Reshaping a nanobody against a DUF1491 family protein

The target was a DUF1491 family protein from Rhodobacterales. Its binding site combined exposed strands, one side of a helix and loops bearing several aspartates.

Target sequence: MTRLVTEFWVHAYIKRLELQNISAYVIAHGDNTAGAVLVKVATLDGQARLMHRSYDLQNGDLSWNELSSGIESDVDALIAKQRSFDPDLWVIEVESSSGKHLLGKD

Starting nanobody (VHH), numbered sequentially rather than by an antibody scheme: ELQLVESGGGLVQAGGSLTVSCAASGRAIFTFVMAWSRQAPGKERELVAGISVAGNTFYADTVKGRFTISRDNAKNTLYLQMNSLKPEDTAMYYCAASAGLLSDTVSVYDYWGQGTQVTVSG

The predicted pose of the binder on its target:
Amino acid sequence: MTRLVTEFWVHAYIKRLELQNISAYVIAHGDNTAGAVLVKVATLDGQARLMHRSYDLQNGDLSWNELSSGIESDVDALIAKQRSFDPDLWVIEVESSSGKHLLGKD
Amino acid sequence: ELQLVESGGGLVQAGGSLTVSCAASGRAIFTFVMAWSRQAPGKERELVAGISVAGNTFYADTVKGRFTISRDNAKNTLYLQMNSLKPEDTAMYYCAASAGLLSDTVSVYDYWGQGTQVTVSG
């Protein structure tokens, strides 16, 4: 399996952000083994982006794509809705004024 | 390549029941979040039920209590049991899969079938 167990991936991701002086923390703790992950990128100007994993149908690779962006309170409401569907969901907040998030291309 | 083929649609009277199936091939479904959506003519596609890898389920309010999603990983097949059907349930029903997020948002789902028609007559 590939697979980093979700808990390990989350901790490694937050550590990578920390090494770049980007604050991040867990808003919702999901299932340690196989929980899905949402990443909120707050740009500290009242705006945010919400990122999720999807497949690229051309090559079959996993990548991070934007689920939504805009006013941070609207993004937070969407997060609350997604959490209501799946108690196993991880949510990570990344506080990055530049929008840098390290989920692939910045 | 995950490929999804729906079957089991048809004509049913209001108040009746129907099960639709989605046969998957190319990849095993146990690693995916699976969902059912529907689209009536002239309307946008909407998610009606989903099931996570761990077995957590979501239902749209319009079908909650009447529809049950389930999967059989050994047969690589997803099911939607539809009870107490109403004319408003008439739509093309599509099977879908995502990389891990269980959501009511269509853009989350990457793989889609071609659909099976369900028609509920009053």

On the target's strands, Tyr55 was surrounded by the nanobody's Arg27, Phe32, Ala99, Asp110 and Tyr111. The target's helix presented Lys81, Gln82 and Phe85 to CDR3, the third of the nanobody's binding loops, while its Asp86, Pro87 and Asp88 faced CDR2. Each variant was built on and compared with the best design so far, called the reference. All structures and outcomes here were computed, and none was checked in the laboratory.

F58L+V108N was a far poorer predicted binder than the starting design. Phe58 in CDR2 had rested against the target's Phe85, and Val108 in CDR3 had grazed the target's His52 and Leu67. The variant could not be placed reliably on the target, so there were no new contacts to show whether the lost ring or the added polar group was responsible.

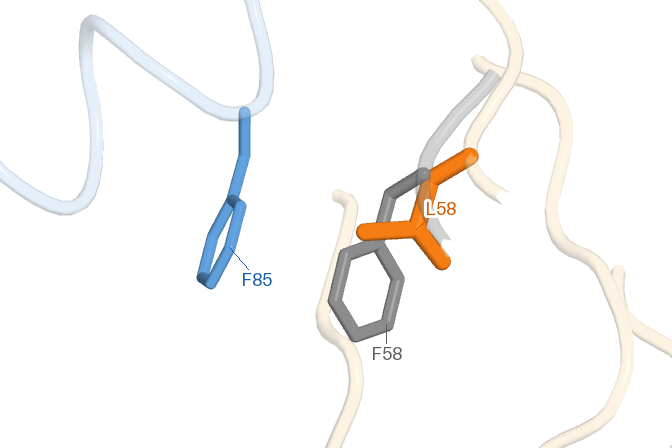
F58L is shown beside Phe85, with the old side chain in gray, the new one in orange and the target in blue. Each close-up shows one of several predicted models, with close polar atoms joined by dashes; the description keeps to bonds found in a majority of the models.

A54S+F58L came out ahead in the prediction and became the reference. In CDR2, Ala54 had only brushed the target's Asp88, whereas the serine hydroxyl formed a hydrogen bond to it. Leu58 still lay against the target's Phe85, so that contact did not require an aromatic ring. Since leucine was acceptable here, V108N became the likelier cause of the previous setback.

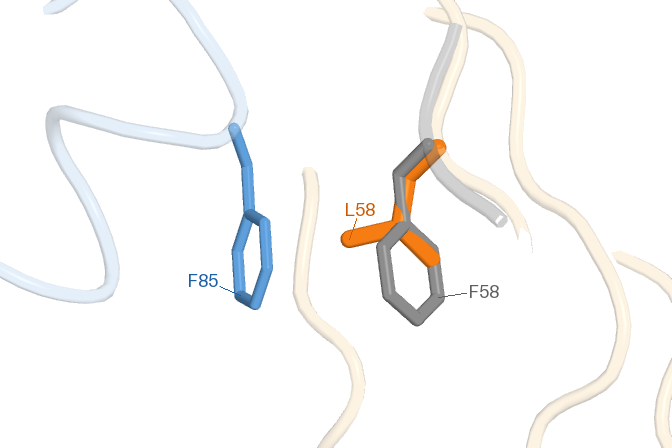
F58L is shown against the target's Phe85.

With D104P+Y111A, predicted affinity decreased sharply. Proline at CDR3 position 104 kept contact with the target's Phe85 but gave up the salt bridge to Lys81. Tyr111 had covered the target's Tyr55 and Leu57, while alanine scarcely reached Leu57. The nanobody's Leu2 gained contact with Tyr55, but its Leu102 lost a backbone hydrogen bond to the target's Gln82, suggesting that the loop had shifted.

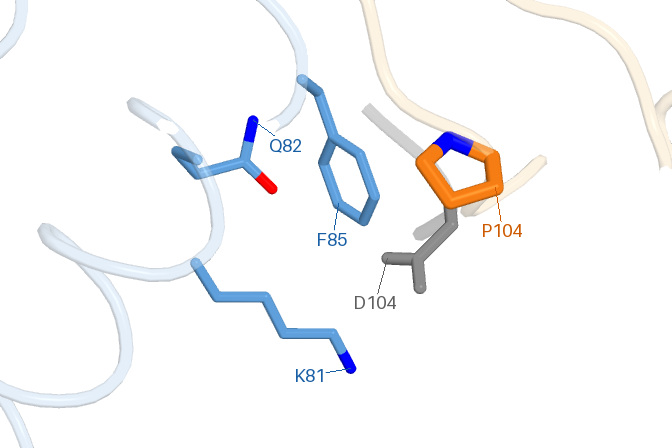
D104P is shown with the target's Lys81, Gln82 and Phe85.

F32V+S52P was far inferior by the score. Valine in CDR1 still met the target's Tyr55, as Phe32 had, and position 52 in CDR2 remained at the fringe of the target's Asp86. However, the nanobody's Asn56 lost its hydrogen bond to Asp86 and its contact with Pro87, even as Val108 settled against the target's His52. Proline restricts the backbone and may have distorted CDR2, although the smaller residue at 32 could also have contributed.

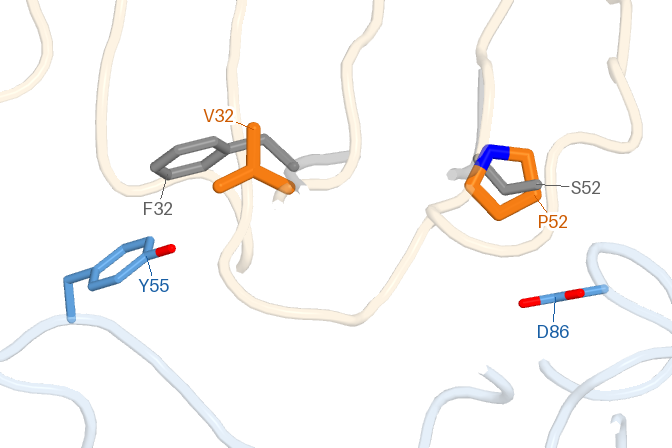
F32V+S52P is shown with the target's Tyr55 and Asp86.

F32Y+D104T was expected to hurt badly. No dependable model of the complex emerged. Threonine lacked the charge that had paired Asp104 with the target's Lys81, and tyrosine added a hydroxyl to the ring that had leaned on the target's Tyr55. Either change could have unsettled the interface.

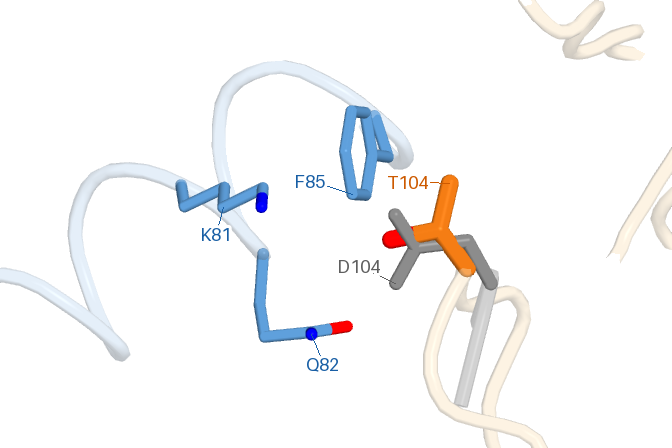
D104T is shown near the target's Lys81, Gln82 and Phe85.

Predicted affinity increased with F30S+S54R, and both substitutions were carried forward. Ser54 had offered a hydrogen bond to the target's Asp88, but the longer, positively charged arginine lay against both Asp31 and Asp88 and formed salt bridges with them. Matching this acidic patch was a plausible source of the gain. Position 30 in CDR1 made no lasting target contact before or after, though an indirect contribution remained possible.

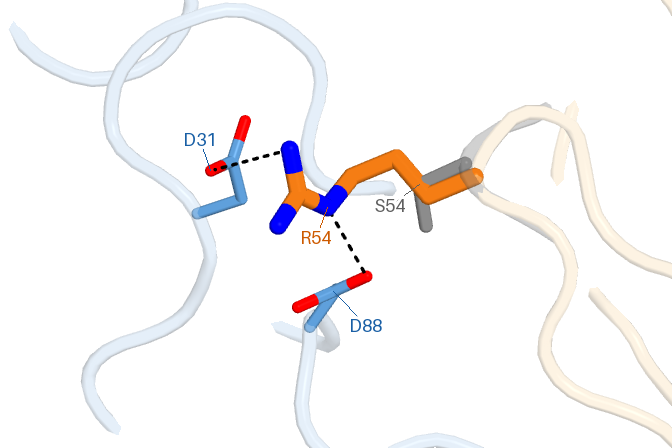
S54R is shown with the target's Asp31 and Asp88.

F32I+A99L came out far behind in the prediction. Isoleucine lost the contact that Phe32 had made with the target's Tyr55. In CDR3, Ala99 had fitted against the target's Arg53 and Tyr55, and leucine kept only Tyr55 despite its greater size, perhaps because there was little room beside the strand. A new contact between the nanobody's Val108 and the target's His52 did not compensate.

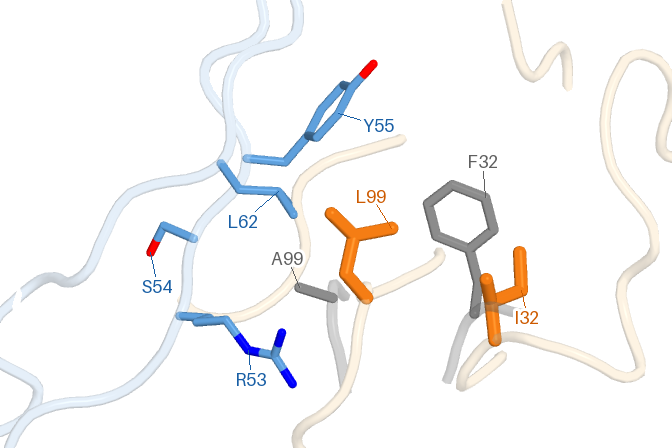
F32I+A99L is shown with the target's Arg53, Ser54, Tyr55 and Leu62.

G100M+L102H made a much poorer predicted binder. In CDR3, Gly100 had lightly touched the target's Ala36, and Leu102 had nestled against its Phe85 and Asp86. The variant's position on the target was uncertain, leaving only chemical guesses: methionine may have crowded or stiffened the loop, and the more polar histidine may have suited Phe85 less well.

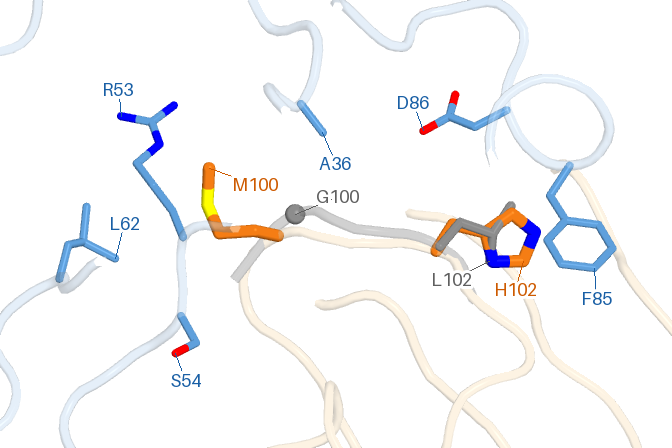
G100M+L102H is shown among target residues including Ala36, Phe85 and Asp86.

V33A+S103T was superior by the score and became the reference. Threonine in CDR3 preserved the serine's hydrogen bond to the target's Gln82 while adding a methyl group. Neither valine nor alanine at CDR1 position 33 engaged the target consistently. Elsewhere, the nanobody's Val108 came to rest on the target's His52. That contact had also appeared in poorer variants, so the contacts did not fully explain the gain.

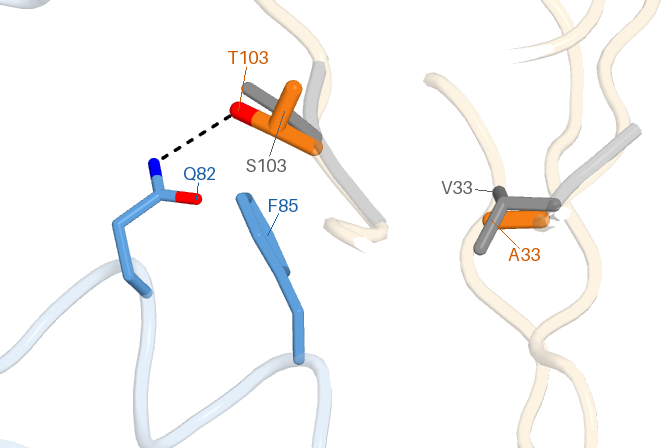
V33A+S103T is shown with the target's Gln82 and Phe85.

R27P+L102K greatly decreased predicted affinity. Arg27 in CDR1 had lain along the target's Tyr55 and hydrogen bonded to it, a bond that proline's side chain could not supply. Leu102 by now only skimmed the target's Gln82, Phe85 and Asp86, and lysine put a charge in its place. With no trustworthy bound arrangement, neither effect could be traced.

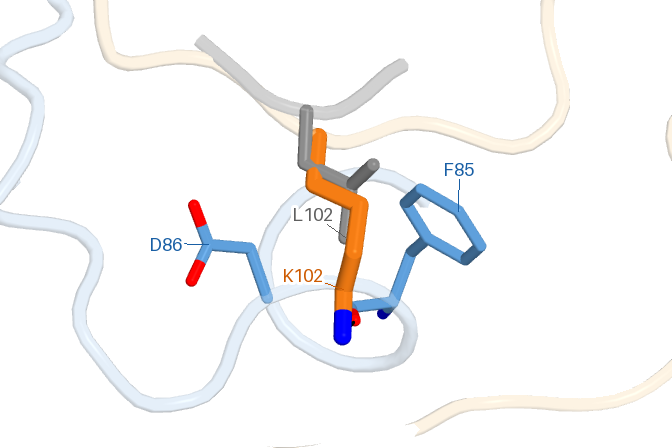
L102K is shown beside the target's Phe85 and Asp86.

R27H+L101S fell far behind the reference in the prediction. Histidine had less reach than the arginine that had held the target's Tyr55, and serine removed most of the CDR3 side chain that had pressed against the target's Leu38 and His52. Losing that hydrophobic packing may have been costly, but the modelled complex was too uncertain to tell.

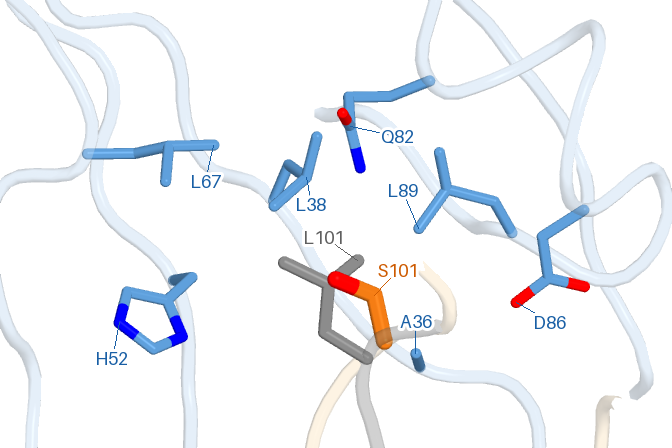
L101S is shown among target residues including Leu38, His52 and Leu67.

R54D+Y111N was expected to hurt severely. Aspartate at 54 still lay against the target's Asp31 and Asp88, but the salt bridges gave way to closely spaced negative charges, which presumably repelled one another. Asn111 kept contact with the target's Leu57 and lost Tyr55, while the nanobody's Asp110 slipped off the target's Ser54. Separate regions of the interface thus suffered together.

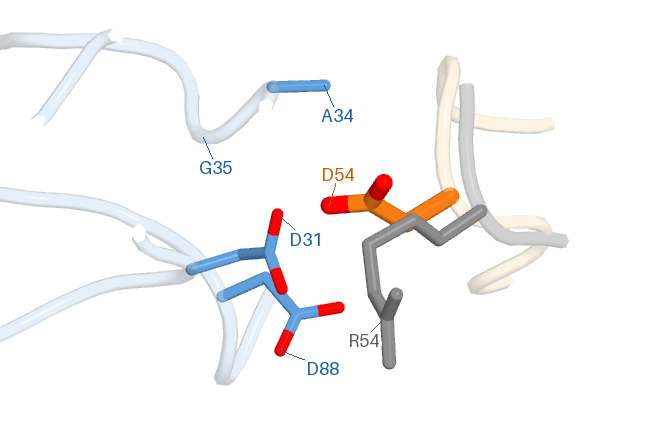
R54D is shown with the target's Asp31, Ala34, Gly35 and Asp88.

D104F+V108L was a poorer predicted binder. Phenylalanine retained contact with the target's Phe85 but could not form the salt bridge to Lys81, and Leu108 leaned on the target's Leu67 instead of His52. The nanobody's Thr31 and Val53 picked up contacts with the target's Arg3 and Ala34, respectively. Against that, its Arg54 lost the salt bridge to Asp88, Asn56 the hydrogen bond to Asp86, and Ala99 the contact with Arg53. The added packing apparently did not repay those losses.

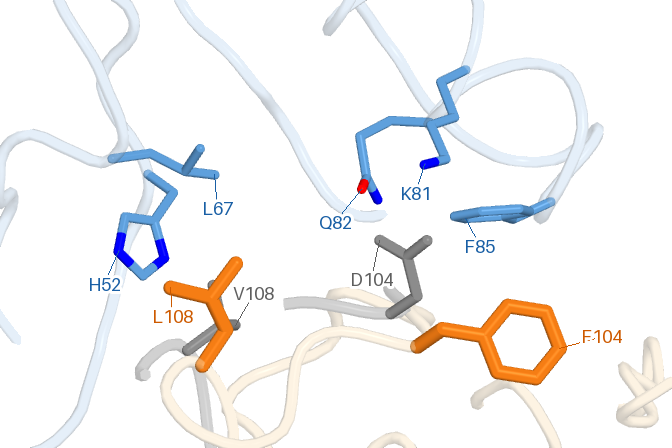
D104F+V108L is shown with the target's His52, Leu67, Lys81, Gln82 and Phe85.

For R54Y+L102W, predicted affinity decreased steeply. Neutral tyrosine could not reproduce arginine's salt bridges to the target's Asp31 and Asp88, and tryptophan may have been too bulky where leucine had lightly met the target's Gln82, Phe85 and Asp86. No reliable placement was available to check either idea.

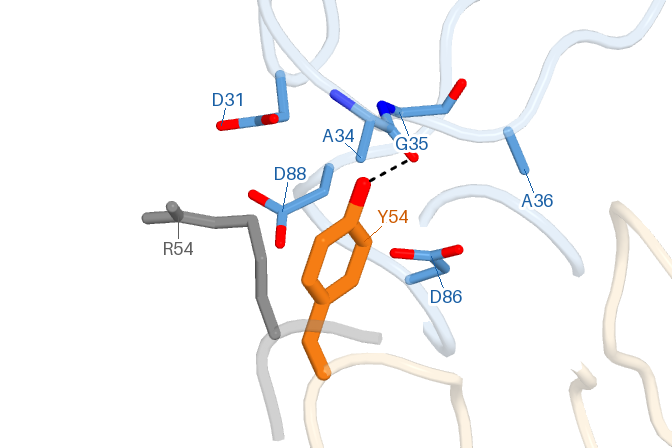
R54Y is shown among target residues including Asp31, Asp86 and Asp88.

N56M+A99I proved far inferior by the score. Methionine in CDR2 stayed against the target's Pro87 but lacked the amide that had hydrogen bonded to Asp86 and Asp88. Ile99 kept alanine's contacts with the target's Arg53 and Ser54 but lost Tyr55, as did the nanobody's Arg27 and Phe32. The branched side chain may have wedged that region apart. Both enlargements of Ala99 had fared badly, although neither was tested alone.

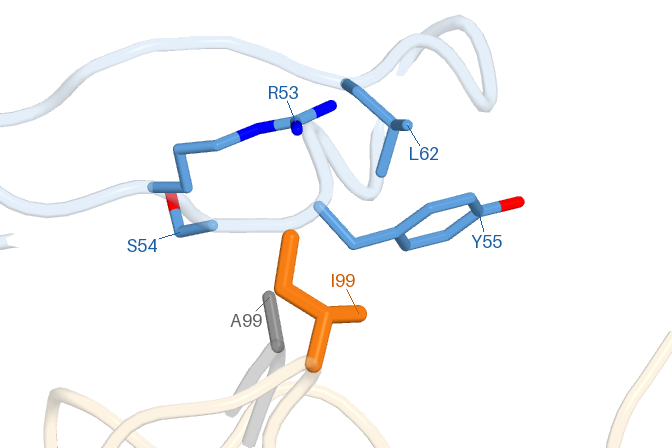
A99I is shown beside the target's Arg53, Ser54, Tyr55 and Leu62.

F32W+L58V also came out far behind in the prediction. Tryptophan still touched the target's Tyr55 and valine its Phe85, so the direct contacts explained little. Elsewhere, the nanobody's Arg54 lost its salt bridge to Asp88, and its Ala99 lost contact with Arg53. Changes in side-chain size may have altered how the whole nanobody sat.

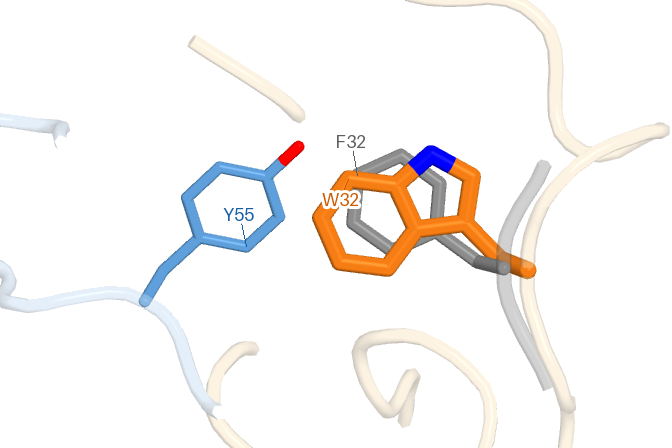
F32W is shown against the target's Tyr55.

R54K+L102Q was a far poorer predicted binder. Lysine kept the positive charge and touched both of the target's Asp31 and Asp88, but formed a salt bridge only with Asp31. Arginine's broad guanidinium group seemed better able to span the pair. Gln102 grazed the same target residues as leucine, so any cost of its polarity was not visible in the contacts.

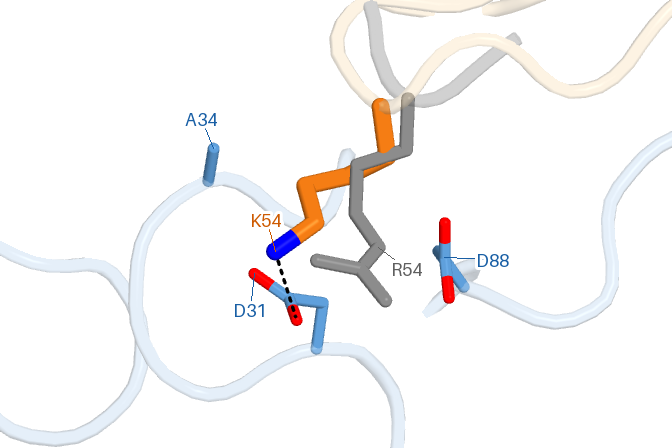
R54K is shown with the target's Asp31, Ala34 and Asp88.

The best design overall carried F30S+V33A+A54R+F58L+S103T, with position 54 having passed through serine. It was a far better predicted binder than the starting nanobody, and its interface was modelled with confidence.

Final sequence: ELQLVESGGGLVQAGGSLTVSCAASGRAISTFAMAWSRQAPGKERELVAGISVRGNTLYADTVKGRFTISRDNAKNTLYLQMNSLKPEDTAMYYCAASAGLLTDTVSVYDYWGQGTQVTVSG

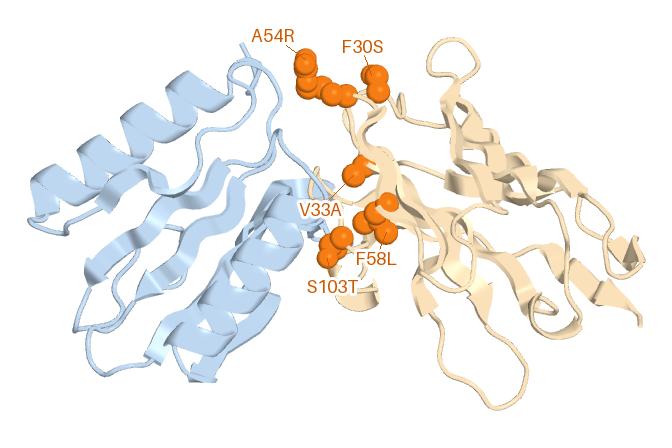
The final complex is shown with the target in pale blue, the nanobody in pale orange and the side chains that differ from the start as orange spheres.

Against this target, the predictions favored a CDR2 that complemented the acidic loops: arginine at 54 to bridge the target's Asp31 and Asp88, and asparagine at 56 to hydrogen bond with Asp86 and Asp88. Along the target's helix, they favored the nanobody's Leu58 against Phe85, a small hydroxyl-bearing residue such as Thr103 for Gln82, and the negative charge of Asp104 for Lys81. On the strands, they favored enclosing the target's Tyr55 with a long Arg27, aromatic Phe32 and Tyr111, a small Ala99 and a hydrogen-bonding Asp110, while the hydrophobic Leu101 and Val108 covered the area around the target's His52.

Because substitutions came in pairs, these preferences remained inferences. Within that limit, the predictions argued against replacing the nanobody's Arg54 even with lysine, removing the charge at 104, enlarging Ala99, exchanging Phe32, Leu102 or Tyr111, making 101 or 108 polar, and introducing proline into the binding loops.